Antibody changes at the surface of a Staphylococcus aureus FeoA protein

The target is a FeoA family protein, or possibly one domain of it: HGGVIPRNNEYKEKYITTILNYEPGDIVTIKRVRDNTDLLIYLSSKDISIGNEVEILSKDEMNKVIIINRNDYVIIVSYENAINMFAEK

The starting binder is an antibody Fv: VH: EVQLVESGGGLVQPGRSLTLSCGASGFPFGDYLMHWVRQAPGKGLEWVSGISSGGGYKGYADSVKGRFIISRDNAKNSLYLHMRSLTAEDTALYYCAKFAGPSRRRKPRSTYWGQGTLVTVSS VL: QSVLTQPPSVSAAPGQKVAISCSGSTSNSILLGYSWYQQFPGTAPKLLLYDVNKRPSGIPDRFSGSKSGTSATLGITGLQTGDEAVYFCSTLDVTSQAILFGGGTKLTVL

Here is the predicted structure of the unmutated complex.
Amino acid sequence: HGGVIPRNNEYKEKYITTILNYEPGDIVTIKRVRDNTDLLIYLSSKDISIGNEVEILSKDEMNKVIIINRNDYVIIVSYENAINMFAEK
Amino acid sequence: EVQLVESGGGLVQPGRSLTLSCGASGFPFGDYLMHWVRQAPGKGLEWVSGISSGGGYKGYADSVKGRFIISRDNAKNSLYLHMRSLTAEDTALYYCAKFAGPSRRRKPRSTYWGQGTLVTVSS
Amino acid sequence: QSVLTQPPSVSAAPGQKVAISCSGSTSNSILLGYSWYQQFPGTAPKLLLYDVNKRPSGIPDRFSGSKSGTSATLGITGLQTGDEAVYFCSTLDVTSQAILFGGGTKLTVL
């Protein structure tokens, strides 16, 4: 439209939220992991990949971790890593 | 209709190895995290090991780390526990189990246990 | 190392009520999803409660559960002689990703 070329980074920030932005009980699909090979390897070692659904079980504000569930397998993800994991309902 | 049947237990000498098997039927075995739990005679329950549905994650109790290896074959609906460097403290009835998951959304919330297979480690 | 502590035994008369405690360590552990199991001699454990207070089908409502901090409690009312068994609490230690079991509580119905 109108000759405007969408800026890719601005578009991503507007339409993809992190797993920290959801509430316990939400089921979300992981869409993107910010360019972080170690995080991708860690998630894969826990049977979690981009395109997978995960359930948000709880957030622990004291320890700064989010707890997620994939097929009855539960993992802890630090808030520091969670801000790099983008997902949608 | 759900069955978990353990086998492979027996009397072994300390330092030896043993492989336990668990055959599953009546549920979609390959979709679930599976566990080994043991109970020494007259004692409580001790979680030994767990394995994710795809086998990508394997967890072990500190008491067995480095000595035991959990594995699965989803095509055969089978769970295994490879035990080496056995000691008398490993003497127990070993259960294969599927626990109710922590999910708030998933149904059903079922737990299944086998009958157990006895491992006795004695000179 | 996370530990679940239960009293080794409790007793009460038929028709009475009892509470069995399960105390978790407060160290660096995050504990999630308390469950309770009943075990009769020579049998596999049977699930009584999951997710703190939820009963699977077939478990009567005289079995109830609660949680406060890292401690969980199993309540049994209207005690019957058939309730005489060992009761185990269990939880997921998310930090270590291990399943923990309490040492078990032997219930005697006198």

Numbering runs sequentially along each chain. Binder residues are marked VH or VL, and unmarked residues belong to the target. All structures and outcomes here are computed, not measured.

The site combines strand residues, including Ile27, Glu55, Leu57, Ile67, Asn69, Arg70, Tyr73, Val74 and Ile76, with the Asn71–Asp72 loop and a helix ending at Lys46, beside Asp47. Initially, CDR-H1 touches Tyr73, CDR-H2 meets Lys46, Asp47 and Tyr73, CDR-H3 spreads from Ile27 and Glu55 to Asn71, and VL covers Ile67, Val74 and Ile76. Each mutant is compared with the template, the best design so far, beginning with this one.

Bearing VH Pro102Phe/Ser103Tyr/Arg106Ile, the binder is predicted to bind less strongly. In the template, these CDR-H3 positions respectively rest on Leu57, Asn69 and Val74, hydrogen-bond to Glu55, and hydrogen-bond to Asn71. The mutant cannot be placed reliably. Added bulk may crowd the loop, but no single change can be blamed.

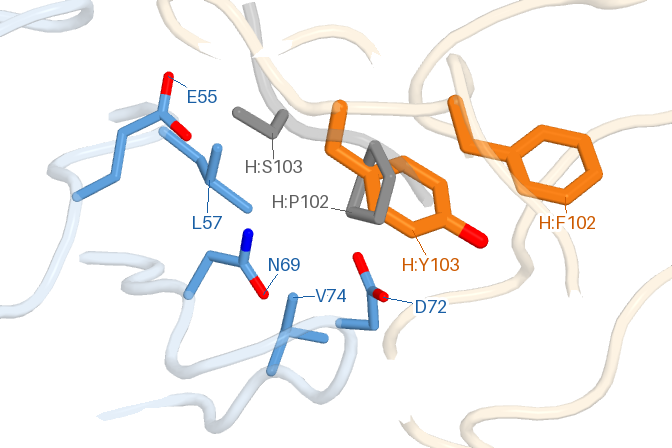
VH Ser103Tyr and Pro102Phe near Glu55, Leu57 and Val74, with old side chains gray, new ones orange and target residues blue. The close-ups each come from a single predicted structure, whose polar contacts are dashed; only those that persist from model to model count as bonds in the text.

The complex bearing VH Arg104Asp and VL Leu92Phe/Gln97Asp is likely about as tight as the template's. VH 104 loses its backbone hydrogen bond to Glu55, while VL 92 stays against Val74. VL 97 trades a hydrogen bond to the Val74 backbone for a salt bridge with Lys46. The binder shifts, gaining bonds to Asp72 and losing those to Asp47, so the effects may cancel.

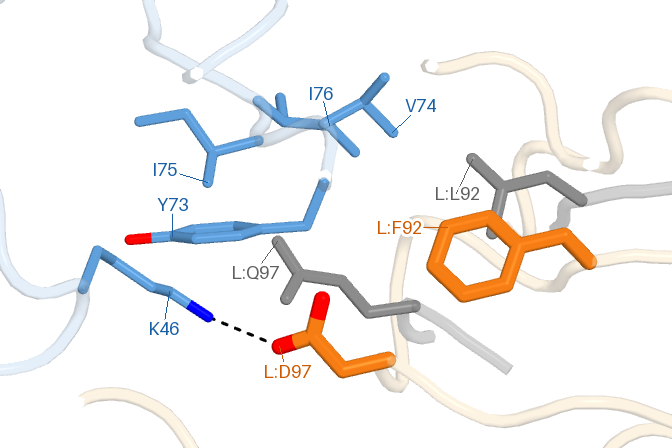
VL Gln97Asp and Leu92Phe with Lys46, Val74 and Ile76.

VH Arg105Tyr is predicted to be neutral for affinity. The tyrosine keeps the contact with Ile27 but drops the hydrogen bond to the Gly25 backbone, which seems dispensable here.

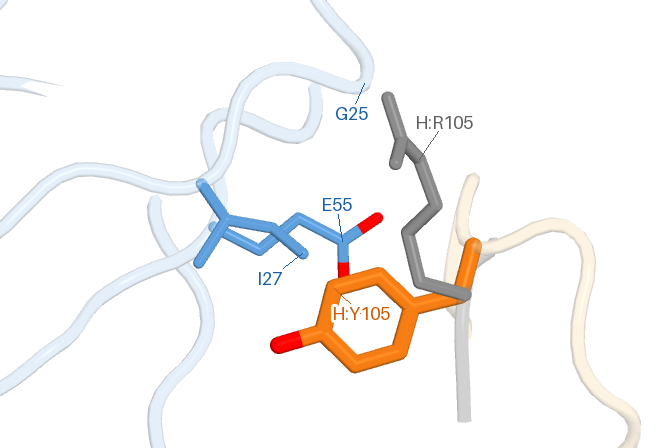
VH Arg105Tyr with Gly25, Ile27 and Glu55.

For VH Ser52Pro, in CDR-H2, computed affinity holds steady. Proline has no hydroxyl to offer Asp47 and finds no lasting partner. The VH Gly56 bond to Asp47 and the VH Leu33 contact with Tyr73 also go, and the contacts do not explain why this costs so little.

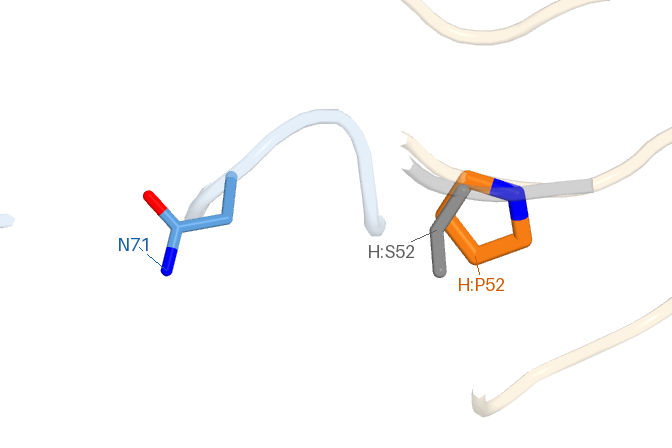
VH Ser52Pro near Asn71, with the old binder laid onto the new pose.

If VH Ser52Asn is introduced, binding is expected to stay about the same. The asparagine lies against Tyr73, and both CDR-H2 bonds to Asp47 disappear. This template apparently manages without them.

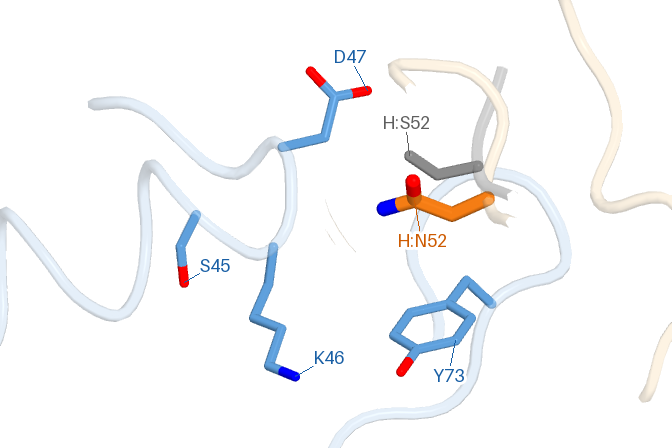
VH Ser52Asn with Lys46, Asp47 and Tyr73.

Bearing VH Ser103Lys, the binder is predicted to hold the target less strongly. Lysine might seem a natural partner for Glu55, which the serine hydrogen-bonds to, yet no dependable binding arrangement emerges. Together with the earlier tyrosine, this suggests limited room at this position.

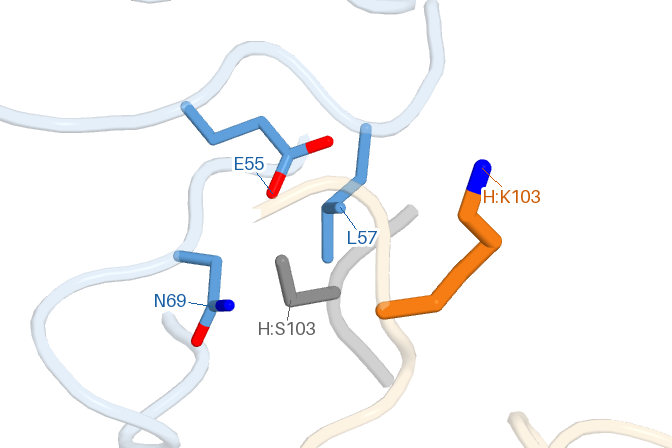
VH Ser103Lys with Glu55, Leu57 and Asn69.

The complex with VH Arg104Ser is likely no tighter or looser than the template's. Serine keeps the backbone bond to Glu55 and adds one from its hydroxyl, while VH Arg109 gains a salt bridge with Asp72. Extra polar contacts need not help, since they replace favorable contacts with water.

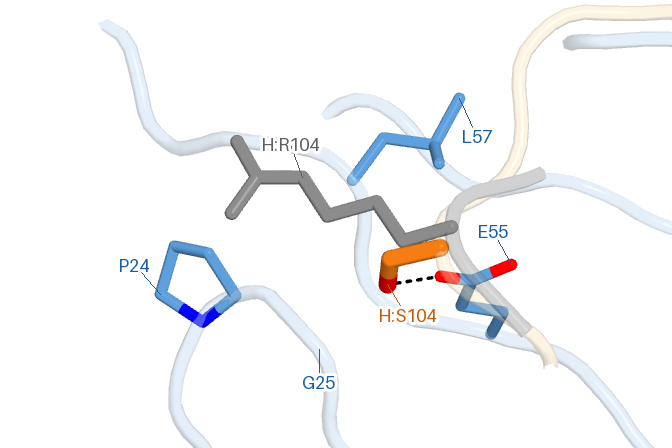
VH Arg104Ser with Pro24, Gly25, Glu55 and Leu57.

VH Gly101Asn leaves predicted affinity essentially unchanged. Where glycine only grazes Asp72, asparagine leans on it and hydrogen-bonds to Asn69 and the Asn71 backbone. Burying the amide may cost as much as these bonds return.

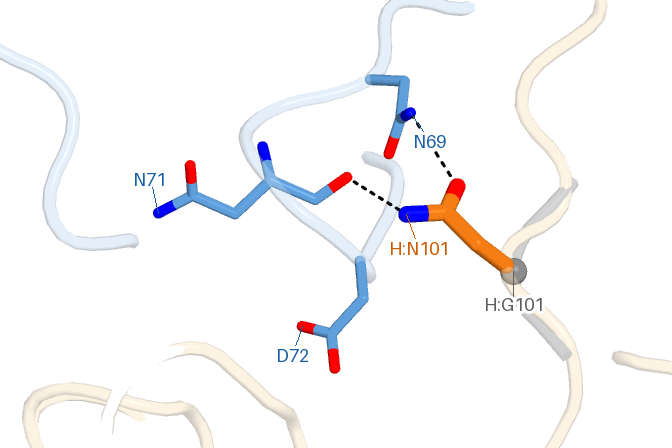
VH Gly101Asn with Asn69, Asn71 and Asp72.

For VH Leu33Ala, in CDR-H1, computed affinity improves. Leucine sits against Tyr73, whereas alanine meets Asp72 and hydrogen-bonds to it through its backbone. VH Ser53 gains bonds to the Asn71 backbone, although the Asp47 bonds are lost. The smaller side chain probably lets the target's loop come closer. This mutant becomes the template.

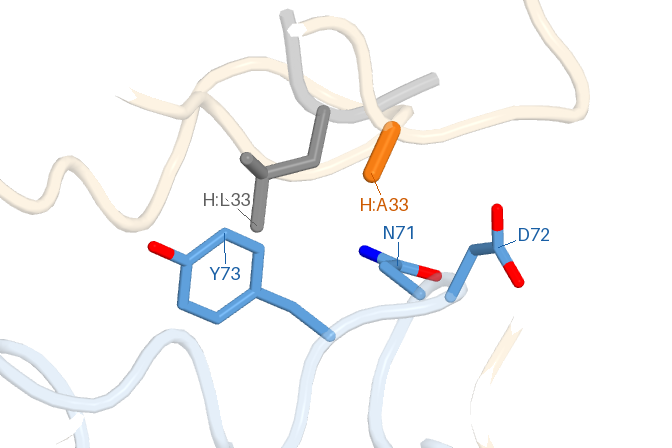
VH Leu33Ala with Asn71, Asp72 and Tyr73.

If VH Gly59Glu/Pro102Leu and VL Ile30Val are introduced, binding is expected to weaken. VH 59 swaps a faint contact with Tyr73 for one with Lys46. VH Leu102 keeps Val74 and reaches Leu57, but gives up proline's contacts with Asn69, Asp72 and Tyr73. The shorter VL Val30 only skims Asp60 and Asn63, and VH Ser53 releases Asn71. A poorer fit around the target's loop is plausible, though the three changes cannot be separated.

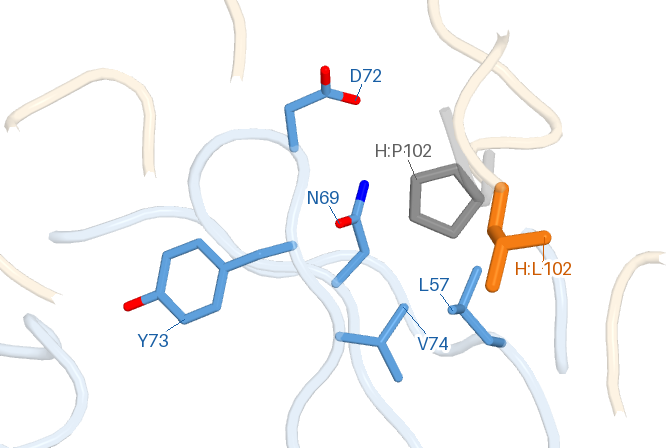
VH Pro102Leu with Leu57, Asn69, Asp72, Tyr73 and Val74.

Bearing VH Arg105Phe, the binder is predicted to bind more weakly. The ring leaves Ile27 for Pro24, Gly25 and Glu55, and the bonds from VH Ala33 to Asp72 and VH Ser53 to Asn71 vanish. Tyrosine, tolerated on the earlier template, stayed on Ile27, so displacement may matter more than aromatic character.

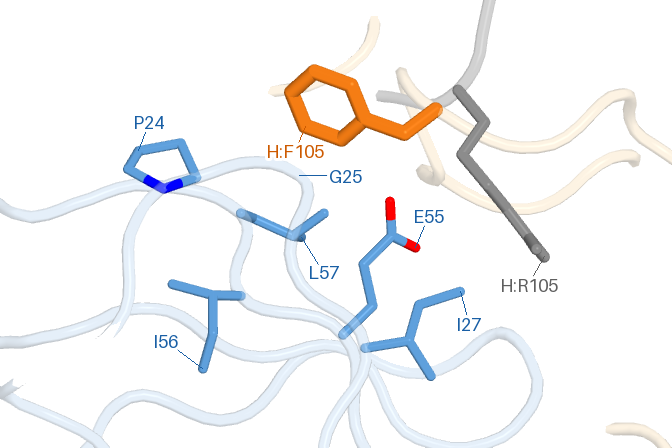
VH Arg105Phe with Pro24, Gly25, Ile27 and Glu55.

The complex bearing VH Ser53Pro is likely tighter than the template's. The serine's bonds to Asn71 give way to a ring nestled against Arg70 and Tyr73. VH Ser52 regains Asp47, and VH Ala33 moves from Asp72 to Tyr73. Proline may both fit this surface and stiffen CDR-H2. It joins the template.

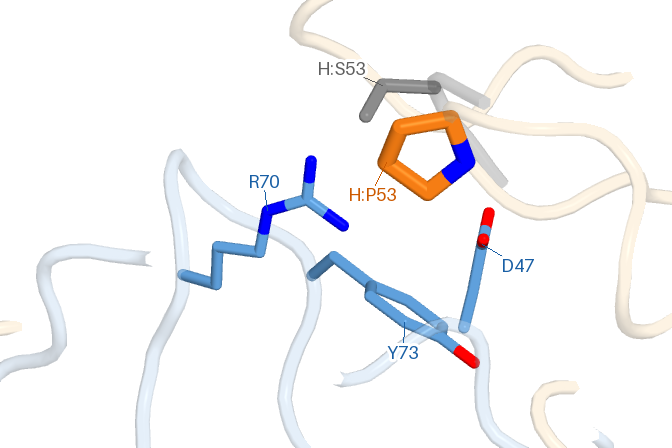
VH Ser53Pro with Asp47, Arg70 and Tyr73, the old binder laid onto the new pose.

VH Pro53Leu reduces predicted affinity. Leucine abandons Arg70 and Tyr73 for the charged Asp47, a poor partner for a hydrocarbon, and VH Arg105 loses its bond to Gly25. Proline's shape thus seems more important than hydrophobicity alone.

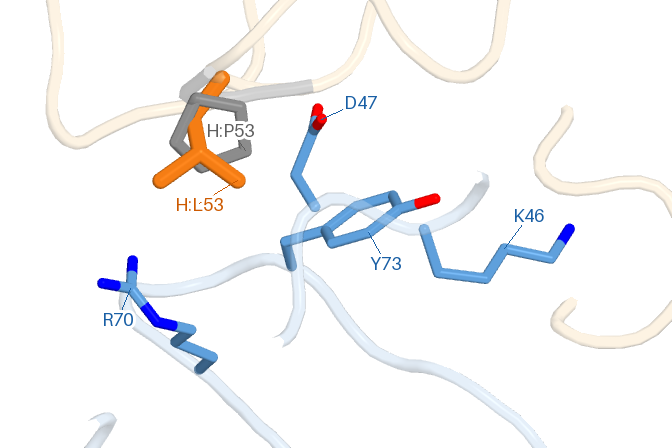
VH Pro53Leu with Asp47, Arg70 and Tyr73.

For VH Ser52Thr, computed affinity declines. Threonine keeps the hydrogen bond to Asp47 and the contact with Tyr73, and only the distant bond from VH Arg105 to Gly25 is lost. The local contacts do not explain this result. The neutral changes at this position came on an earlier template, so tolerance may depend on the neighbors.

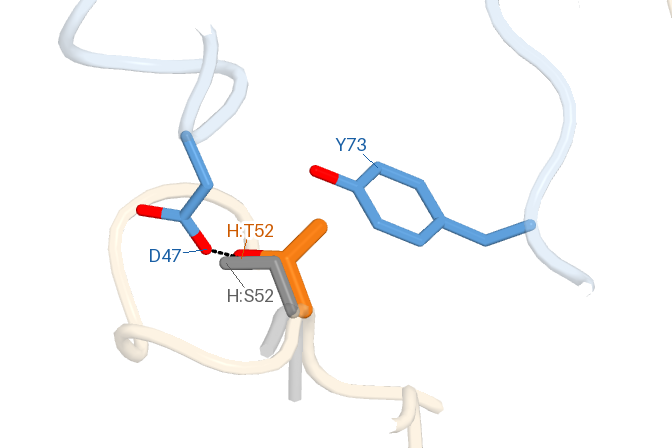
VH Ser52Thr with Asp47 and Tyr73.

If VH Tyr32His is introduced, binding is expected to improve. Tyrosine rests on Asn71, while histidine also reaches Asp72 and hydrogen-bonds to it. The VH Ala33 backbone bonds to Asp72 again, as VH Lys98 and VH Gly101 release it. A compact ring able to donate a hydrogen bond probably suits this acidic loop. The template now includes this change.

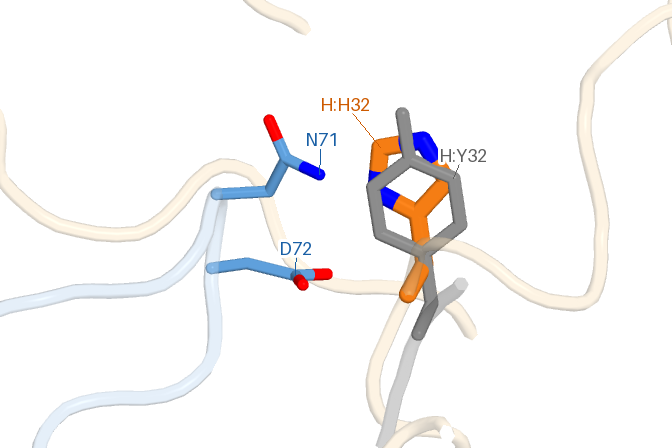
VH Tyr32His with Asn71 and Asp72.

Bearing VH Tyr57Val, the binder is predicted to bind with unchanged strength. Valine keeps Lys46 but loses Tyr73, while Arg70 exchanges its contact with VH Pro53 for a salt bridge with VH Asp31. The aromatic ring appears unnecessary.

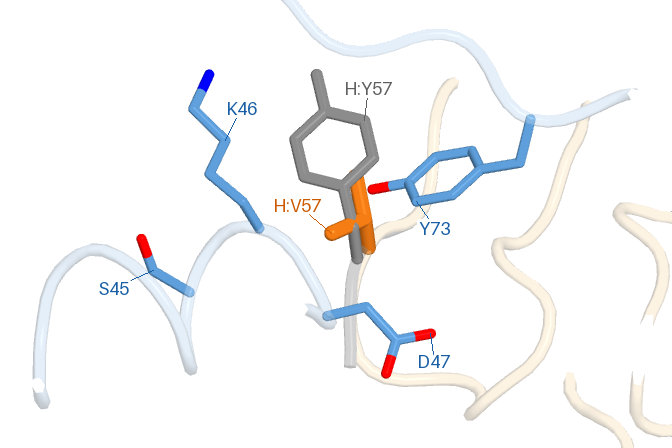
VH Tyr57Val with Lys46, Asp47 and Tyr73.

The complex bearing VH Phe99Tyr/Ala100Lys/Gly101Asn is likely far looser than the template's. All three original residues only brush Asp72, as does VH Tyr99. VH Lys100 now forms a salt bridge with it, and VH Asn101 bonds to both it and Asn69. However, VH His32 and VH Ala33 lose their hold on Asp72. The newcomers may be displacing better partners, though none can be singled out.

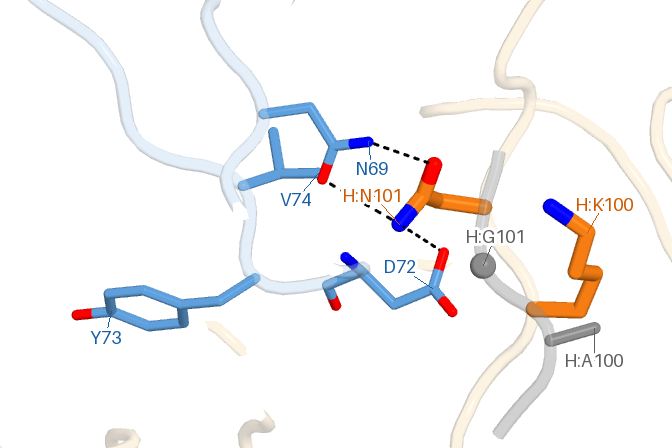
VH Gly101Asn and Ala100Lys with Asn69, Asp72 and Val74.

VH Gly56Leu/Tyr57Val/Ser103Thr enhances predicted affinity. Glycine scarcely reaches the helix end, whereas VH Leu56 lies against Asp47. VH Val57 keeps Lys46, and VH Thr103 preserves the bond to Glu55. Valine alone was neutral and already brought the VH Asp31 salt bridge with Arg70, so the gain presumably involves the leucine, the threonine or the combination. All three changes are kept.

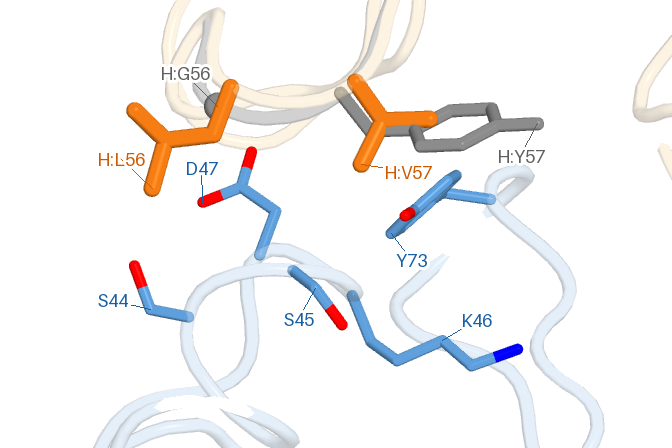
VH Tyr57Val and Gly56Leu with Ser45, Lys46, Asp47 and Tyr73.

The best design overall carries VH Tyr32His/Leu33Ala/Ser53Pro/Gly56Leu/Tyr57Val/Ser103Thr and is predicted to bind far more strongly than the starting antibody: VH: EVQLVESGGGLVQPGRSLTLSCGASGFPFGDHAMHWVRQAPGKGLEWVSGISPGGLVKGYADSVKGRFIISRDNAKNSLYLHMRSLTAEDTALYYCAKFAGPTRRRKPRSTYWGQGTLVTVSS VL: QSVLTQPPSVSAAPGQKVAISCSGSTSNSILLGYSWYQQFPGTAPKLLLYDVNKRPSGIPDRFSGSKSGTSATLGITGLQTGDEAVYFCSTLDVTSQAILFGGGTKLTVL

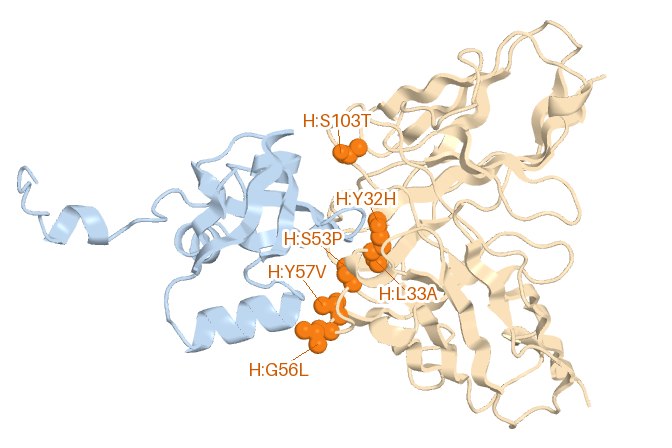
The final complex, target pale blue and binder pale orange, with changed side chains as orange spheres.

The predictions favor a close fit around the stretch from Arg70 to Tyr73: a compact hydrogen-bonding ring at VH 32, a small residue at VH 33 and proline at VH 53, with VH Asp31 pairing with Arg70. Serine is preferred to threonine at VH 52, which binds Asp47 alongside the backbones of VH Gly54 and VH Gly55. Leucine at VH 56 and valine at VH 57 are compatible with Asp47 and Lys46.

In CDR-H3, the favored arrangement keeps proline at VH 102 against Val74, a small hydroxyl side chain at VH 103 for Glu55, and VH 105 on Ile27. Hydrophobic VL Leu32, VL Leu92 and VL Val94 cover Ile67, Val74 and Ile76, although their individual contributions are untested. The predictions argue against long or bulky residues at VH 103, leucine at VH 53, phenylalanine at VH 105, and new CDR-H3 contacts that take Asp72 away from CDR-H1.